Scientist: The target is a T9SS type A sorting domain-containing protein from a Rhodothermales bacterium: MNHISFTRATGTSVEADGPDAGFELYQSFPNPATSSTTVAYSLPNSAEISLALYDRTGKLVRRIDSGSRPPGRYELEIDTSGLSGGVYFYRLSANGRSVTKSVTVL

The starting design is an 89-residue minibinder: DFLRAVSRSEAERALREIERLAERASPAQRSRVDEAYEIQFELVQARRAAEAAEEDDDERRRRRLARLARRFYRRLRRRLRRLAREVLQ

Predicted structure:
């Protein structure tokens, strides 16, 4: 395995040192969330990003963040107090790629 | 080829199965449940993107996205069979 090929396929790979080390999207915390959860991501380069929340059927619920962003680490709090209980997905799109994580709202 | 496209109802049934298994899963099995949810979500997004490509008359893109959705669906089914064996014993 030249560079952990399984990590390329899932988008849950890590890191910055690989030759193809795109952005990272981290698991939100807390999960499950009762009133809020914090989402974090890292950009190794400037990118036009889109971060959005979707319900269990895959329909868009909320746009969380979008626009041009310089390299760096970002954290945003999602208020979940107005959401019905269940599983939700947050998805970050940048550089022609996307990565998705789930969060359960109580 | 009956399995060329993943239907909306197939995707919905898979989600319900994940939810059923998640209710019974132990904390030690939570990462497998989360993986299944994430694969299912990407399946749904690929399906929707394929539908949008069809509306835009972009057949090459539609075919690629439909193949991607089928790949996610097969992977999801494999994960669910394994998880079911562990959870429902």
């Amino acid at each position: 395995m030249n560079h952990i090929s399984f990590t390329r396929a899932t988008g849950t790979s890590v890191e910055a040192d690989g030759p193809d080390a795109g952005f990272e999207l981290y698991q939100s915390f807390p999960n499950p969330a009762t009133s809020s959860t914090t989402v974090a991501y890292s950009l190794p380069n400037s990118a036009e990003i889109s971060l959005a929340l979707y319900d269990r059927t895959g329909k868009l619920v909320r746009r969380i963040d979008s626009g041009s962003r310089p390299p760096g680490r970002y954290e945003l709090e999602i208020d979940t107090s107005g959401l019905s209980g269940g599983v939700y997905f947050y998805r970050l799109s940048a550089n022609g790629r996307s990565v998705t994580k789930s969060v359960t709202v109580l | 080829d009956f399995l060329r496209a993943v239907s909306r109802s197939e995707a919905e049934r898979a989600l319900r199965e994940i939810e059923r298994l998640a209710e019974r899963a132990s904390p030690a099995q939570r990462s497998r449940v989360d993986e299944a949810y994430e694969i299912q979500f990407e399946l749904v997004q690929a399906r929707r993107a394929a539908e949008a490509a069809e509306e835009d008359d972009d057949e090459r893109r539609r075919r690629r996205l439909a193949r991607l959705a089928r790949r996610f669906y097969r992977r999801l089914r494999r994960r669910l069979r394994r998880l079911a064996r562990e959870v429902l014993q």

How does it sit?

Colleague: Its second helix lies across the target's strands, with binder Phe41 against target Tyr54, Gly58, Phe89, Arg91 and Thr100. The first helix meets Arg56 in a target loop. All structures and binding effects here are computed, not measured.

Scientist: What does the first trial, R30N with Q40D, do to the second helix?

Colleague: Arg30 hydrogen-bonds to target Thr104, while Gln40 has no lasting partner. The pair is predicted to be harmful. The variant cannot be placed reliably, leaving the cause unclear.

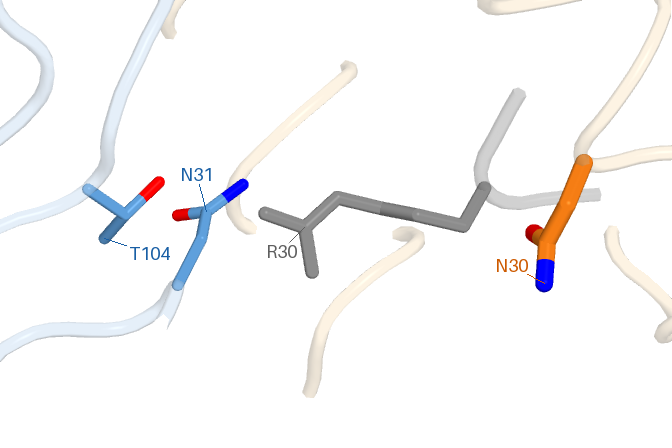
R30N overlaid on the earlier pose near target Asn31 and Thr104, with the old side chain gray, the new orange and target residues blue. Only one of the repeated predictions is pictured each time, with dashes for its possible hydrogen bonds; the discussion ignores those that don't recur across predictions.

Scientist: And R30D alone?

Colleague: Replacing that same partner of target Thr104 is disfavored by the calculation. The pose is again uncertain, but losing arginine's hydrogen bond could contribute to both results.

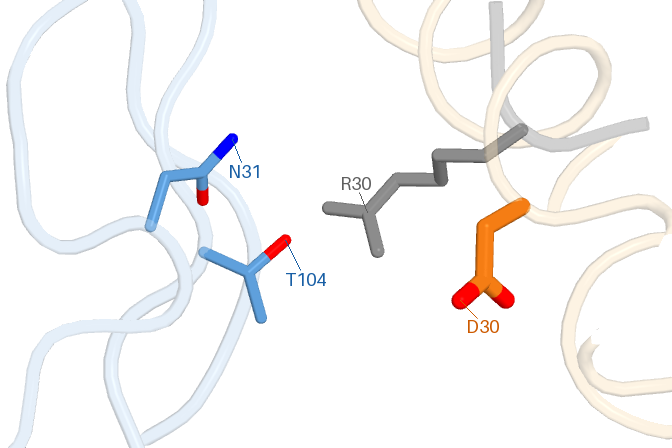
R30D overlaid on the earlier pose near target Asn31 and Thr104.

Scientist: What about V44H?

Colleague: Val44, on the second helix, grazes target Thr57 and Gly58. The variant is expected to be a weaker binder. No dependable pose emerges; histidine may be too bulky beside this loop.

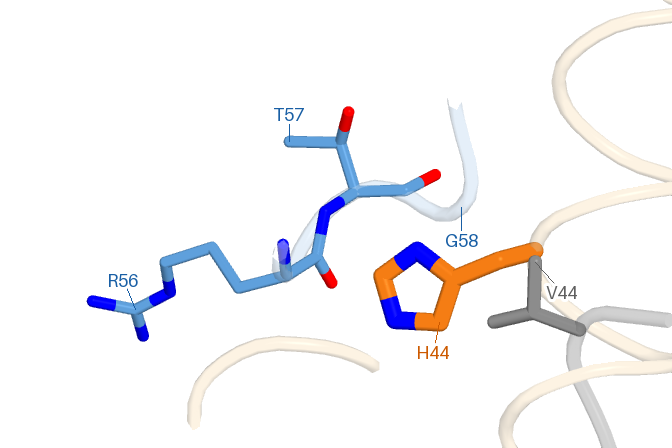
V44H beside target Arg56, Thr57 and Gly58.

Scientist: And R48H, one turn along?

Colleague: Arg48 hydrogen-bonds to the backbone of target Thr57 and Gly58. The change is predicted to be neutral and is not kept. Histidine makes no persistent contact, suggesting those bonds add little here.

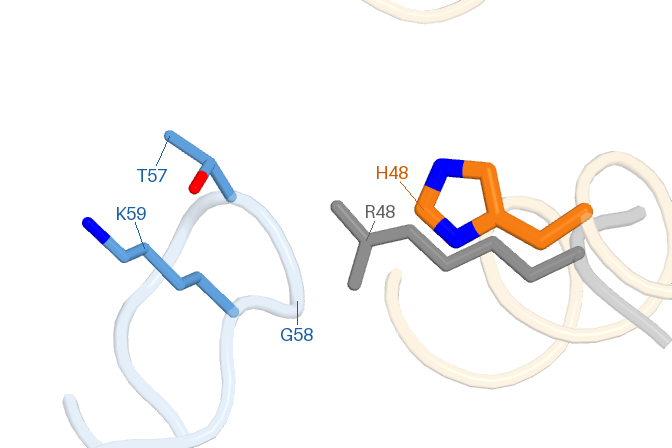
R48H beside target Thr57, Gly58 and Lys59.

Scientist: What happens with Y37T and V44A?

Colleague: Tyr37 rests on target Val87 and Phe89, and Val44 skims the loop. Together the changes are predicted to be highly beneficial, and this becomes the incumbent. Thr37 meets target Phe89 and Lys101, and Ala44 meets target Thr57.

The binder shifts: Glu12 replaces Glu19 as the salt-bridge partner of target Arg56, while Leu15 and Glu19 reach target Val87. Phe41 leaves target Gly58, and Glu42 loses its hydrogen bond to target Thr100. Smaller side chains may let the helices settle differently, though neither change can be credited alone.

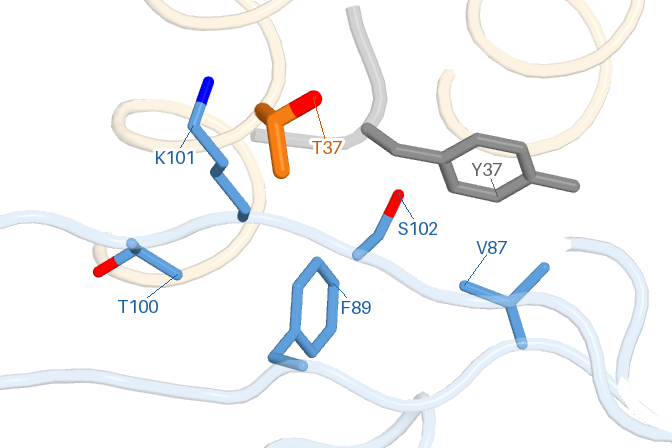
Y37T among target Val87, Phe89 and Lys101.

Scientist: From there, what about T37Y with E38D?

Colleague: Thr37 touches target Phe89 and Lys101; Glu38 forms a salt bridge with target Arg91 and hydrogen bonds with target Thr100. The combination is computed to be very unfavorable. Asp38 keeps those links, while Tyr37 lies against target Phe89, Thr100 and Ser102. The larger ring or shorter acid might strain the fit.

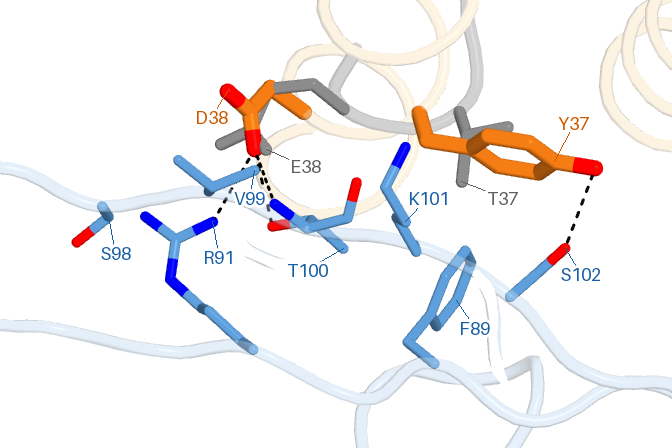
T37Y and E38D near target Phe89, Arg91, Thr100 and Ser102.

Scientist: And D34S?

Colleague: Asp34, on the second helix, pairs with positively charged target Lys101. The variant is expected to be a much weaker binder. Serine only brushes target Ser102, and the pose moves. Glu38 gains target Lys101 and Ser102, but Glu12 and Leu15 lose their holds. The salt bridge probably helps position the binder.

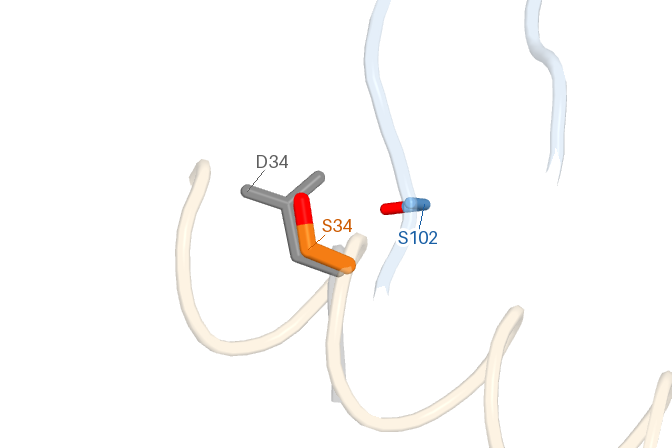
D34S near target Ser102, with the old binder overlaid on the new pose.

Scientist: How do E19F and R48E fare?

Colleague: Glu19 leans on target Val87, and Arg48 on target Thr57, Gly58 and Lys59. The calculation strongly disfavors the pair. Phe19 touches target Val87 and Ser102, Glu48 retains only target Lys59, and binder Arg30 approaches target Lys101. Lost loop packing or that like-charge approach could matter, as could the new ring.

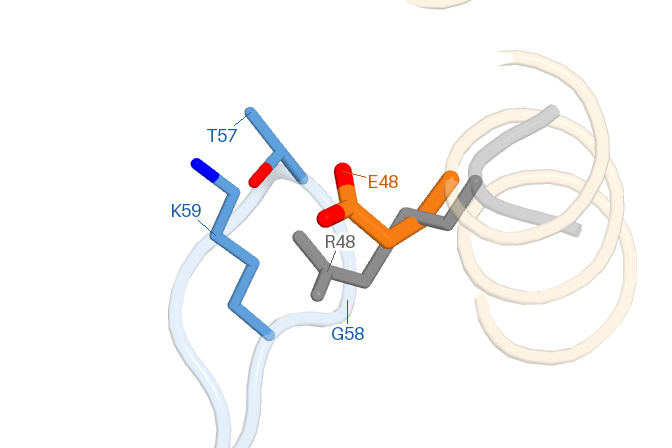
R48E beside target Thr57, Gly58 and Lys59.

Scientist: What about E12Q with E42F?

Colleague: Glu12 and Glu42 form salt bridges with target Arg56 and Arg91, respectively. Replacing both is predicted to be very harmful. Gln12 has no stable partner, Phe42 rests against target Arg91, and binder Leu15 and Glu19 lose their packing. The target's arginines seem to prefer negative partners.

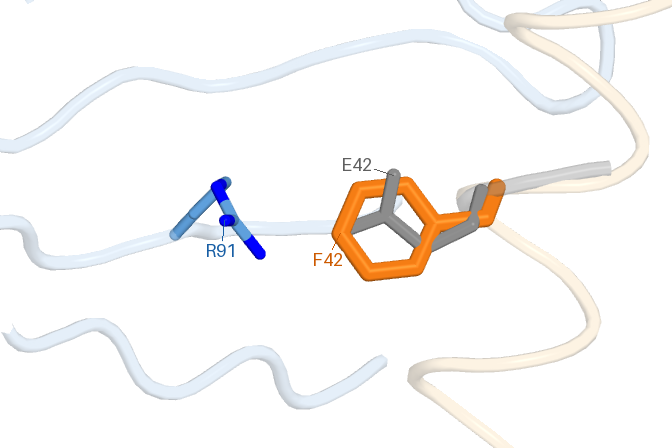
E42F beside target Arg91.

Scientist: And E38W?

Colleague: Glu38 links target Arg91 and Thr100, including the latter's backbone. The change is predicted to be severely deleterious. There is no trustworthy pose, but a large, uncharged ring is unlikely to reproduce that polar network.

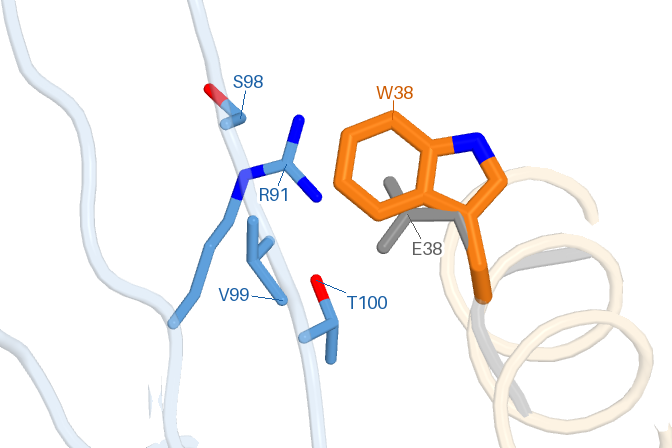
E38W overlaid on the earlier pose near target Arg91 and Thr100.

Scientist: What does E12Q do by itself?

Colleague: Glu12 pairs with target Arg56, and its replacement is computed to be unfavorable. Glutamine scarcely reaches that arginine, and binder Leu15 slips off it. Since glutamine is about the same size, charge is probably what counts.

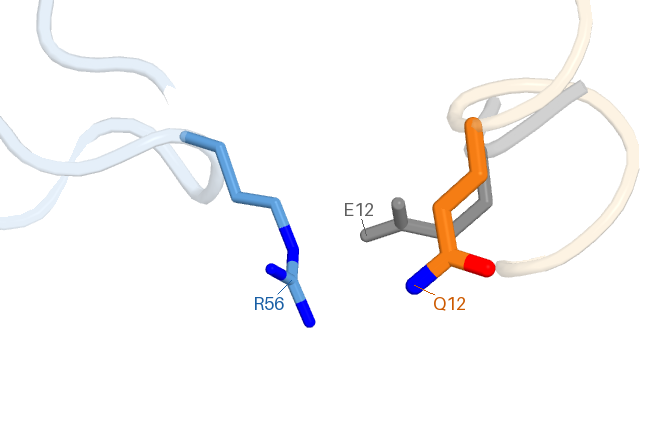
E12Q beside target Arg56.

Scientist: How about E38R?

Colleague: Here Glu38 again starts out bonded to target Arg91 and Thr100. A far weaker binder is expected. Arg38 only skims target Thr100, and Glu19 leaves target Val87. As with tryptophan, losing the network is the likely cost, perhaps compounded by charge repulsion.

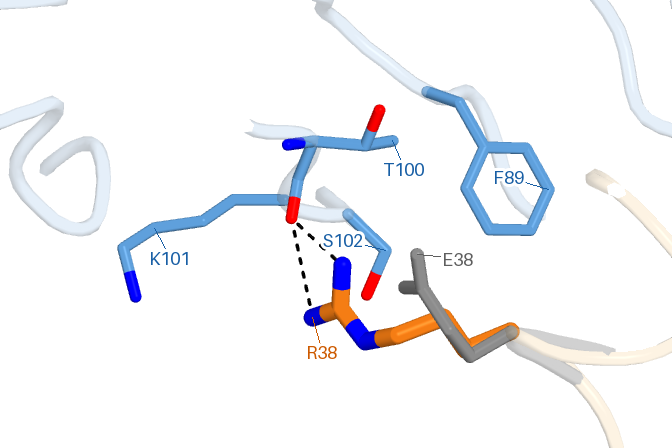
E38R near target Phe89, Thr100 and Lys101, with the old binder overlaid on the new pose.

Scientist: And L15I, on the first helix?

Colleague: Leu15 nestles against target Arg56 and Val87. Isoleucine is heavily disfavored by the calculation. It keeps both partners, so the contacts do not explain the result.

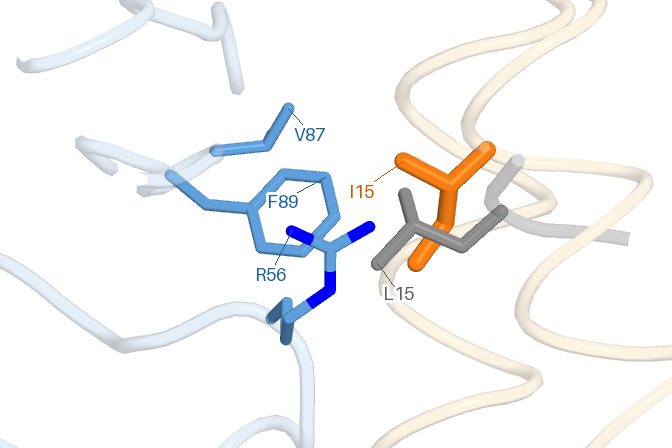
L15I among target Arg56, Val87 and Phe89.

Scientist: What about E19F alone?

Colleague: Glu19 lies against target Val87. The change is predicted to be very harmful. The ring hardly reaches target Ser102, and Leu15 loses target Arg56. Phenylalanine appears to fit poorly, which could also account for the earlier pair without implicating R48E.

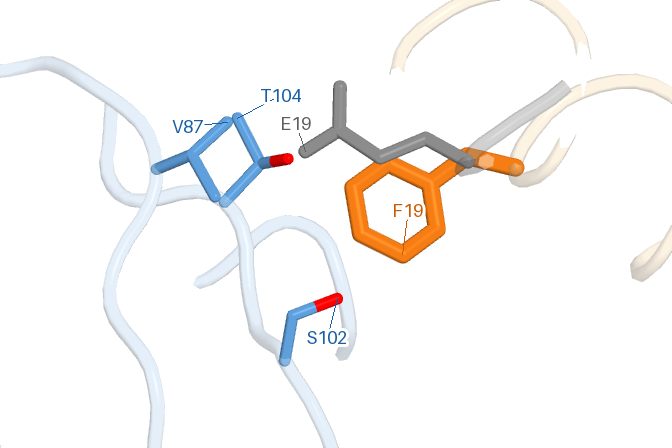
E19F near target Val87, Ser102 and Thr104, with the old binder overlaid on the new pose.

Scientist: And E38N with E42T?

Colleague: Both glutamates pair with target Arg91, and Glu38 also bonds to target Thr100. This trial is computed to be highly unfavorable. Asn38 keeps a hydrogen bond to that threonine, while Thr42 has no regular contact. Neutral polar groups apparently cannot stand in for the two acids.

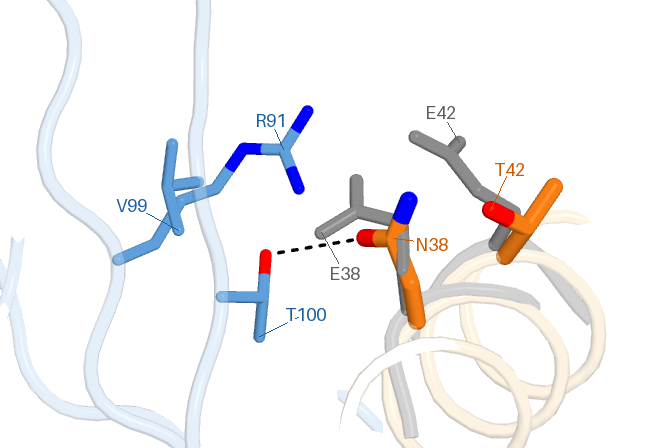
E38N and E42T near target Arg91, Val99 and Thr100.

Scientist: What about D34F with E42K?

Colleague: Asp34 pairs with target Lys101, and Glu42 with target Arg91. The combination is predicted to be strongly deleterious. Its placement is unresolved, but removing two acids and adding a positive charge plausibly clashes with this basic surface.

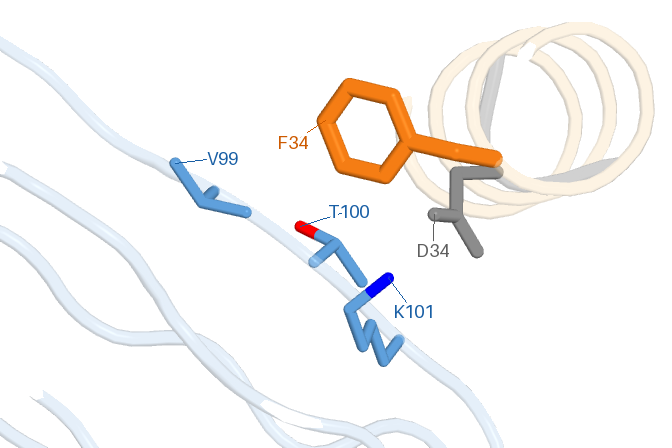
D34F near target Val99, Thr100 and Lys101.

Scientist: And A22K?

Colleague: Ala22, on the first helix, has no consistent target contact. The change is predicted to be helpful and joins the incumbent. Lysine hydrogen-bonds to target Gln27 and Ser102, including the serine's backbone, and binder Glu19 also bonds to that serine. The long side chain seems to reach polar groups that alanine cannot.

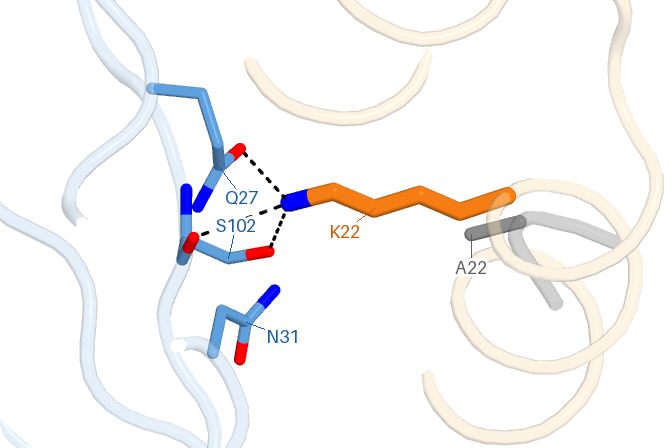
A22K near target Gln27, Asn31 and Ser102.

Scientist: How do F41W and Q45R fare?

Colleague: Phe41 sits among target Tyr54, Phe89, Arg91 and Thr100; Gln45 hydrogen-bonds to the backbone of target Gly58. The variant is expected to be a much weaker binder. Trp41 keeps those neighbors, but Arg45 merely brushes the glycine. Glu38 loses its bond to target Thr100's backbone, and Glu42 its salt bridge. Either larger side chain might displace the helix.

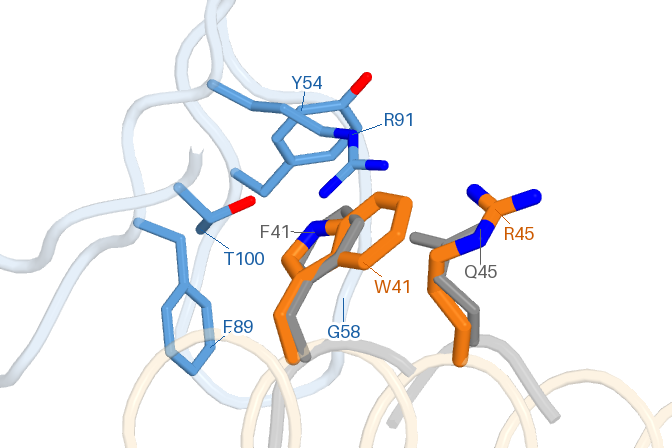
F41W and Q45R among target Tyr54, Gly58, Phe89, Arg91 and Thr100.

Scientist: Which design is best overall?

Colleague: The one carrying A22K, Y37T and V44A, which has a confidently modelled interface and is expected to be a far stronger binder than the start: DFLRAVSRSEAERALREIERLKERASPAQRSRVDEATEIQFELAQARRAAEAAEEDDDERRRRRLARLARRFYRRLRRRLRRLAREVLQ

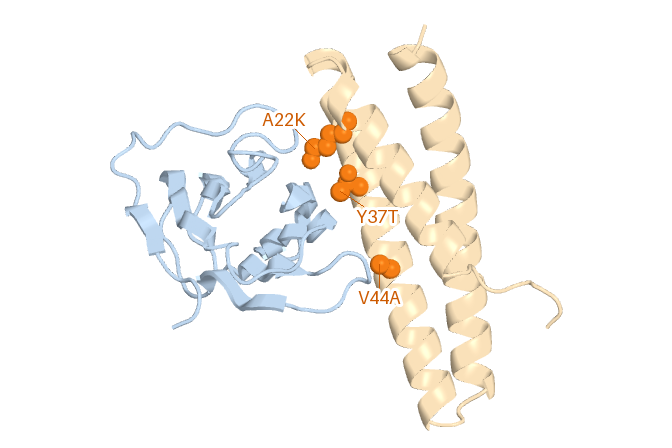
The final complex, with the target pale blue, the binder pale orange and the A22K, Y37T and V44A side chains as orange spheres.

Scientist: So what does this target want?

Colleague: The predictions favor acids facing its positive residues: binder Glu12 at target Arg56, Asp34 at target Lys101, and Glu38 at target Arg91. Binder Glu42 probably helps too, though it never changes alone. They also favor the smaller Thr37 and Ala44 together, and a long hydrogen-bond donor, Lys22, reaching target Gln27 and Ser102.

The favored binder keeps Leu15 and Phe41 for packing and Gln45 for its bond to the target loop. The calculations argue against neutralizing or reversing those acids, placing isoleucine at binder position 15 or phenylalanine at 19, and enlarging 41 and 45 together.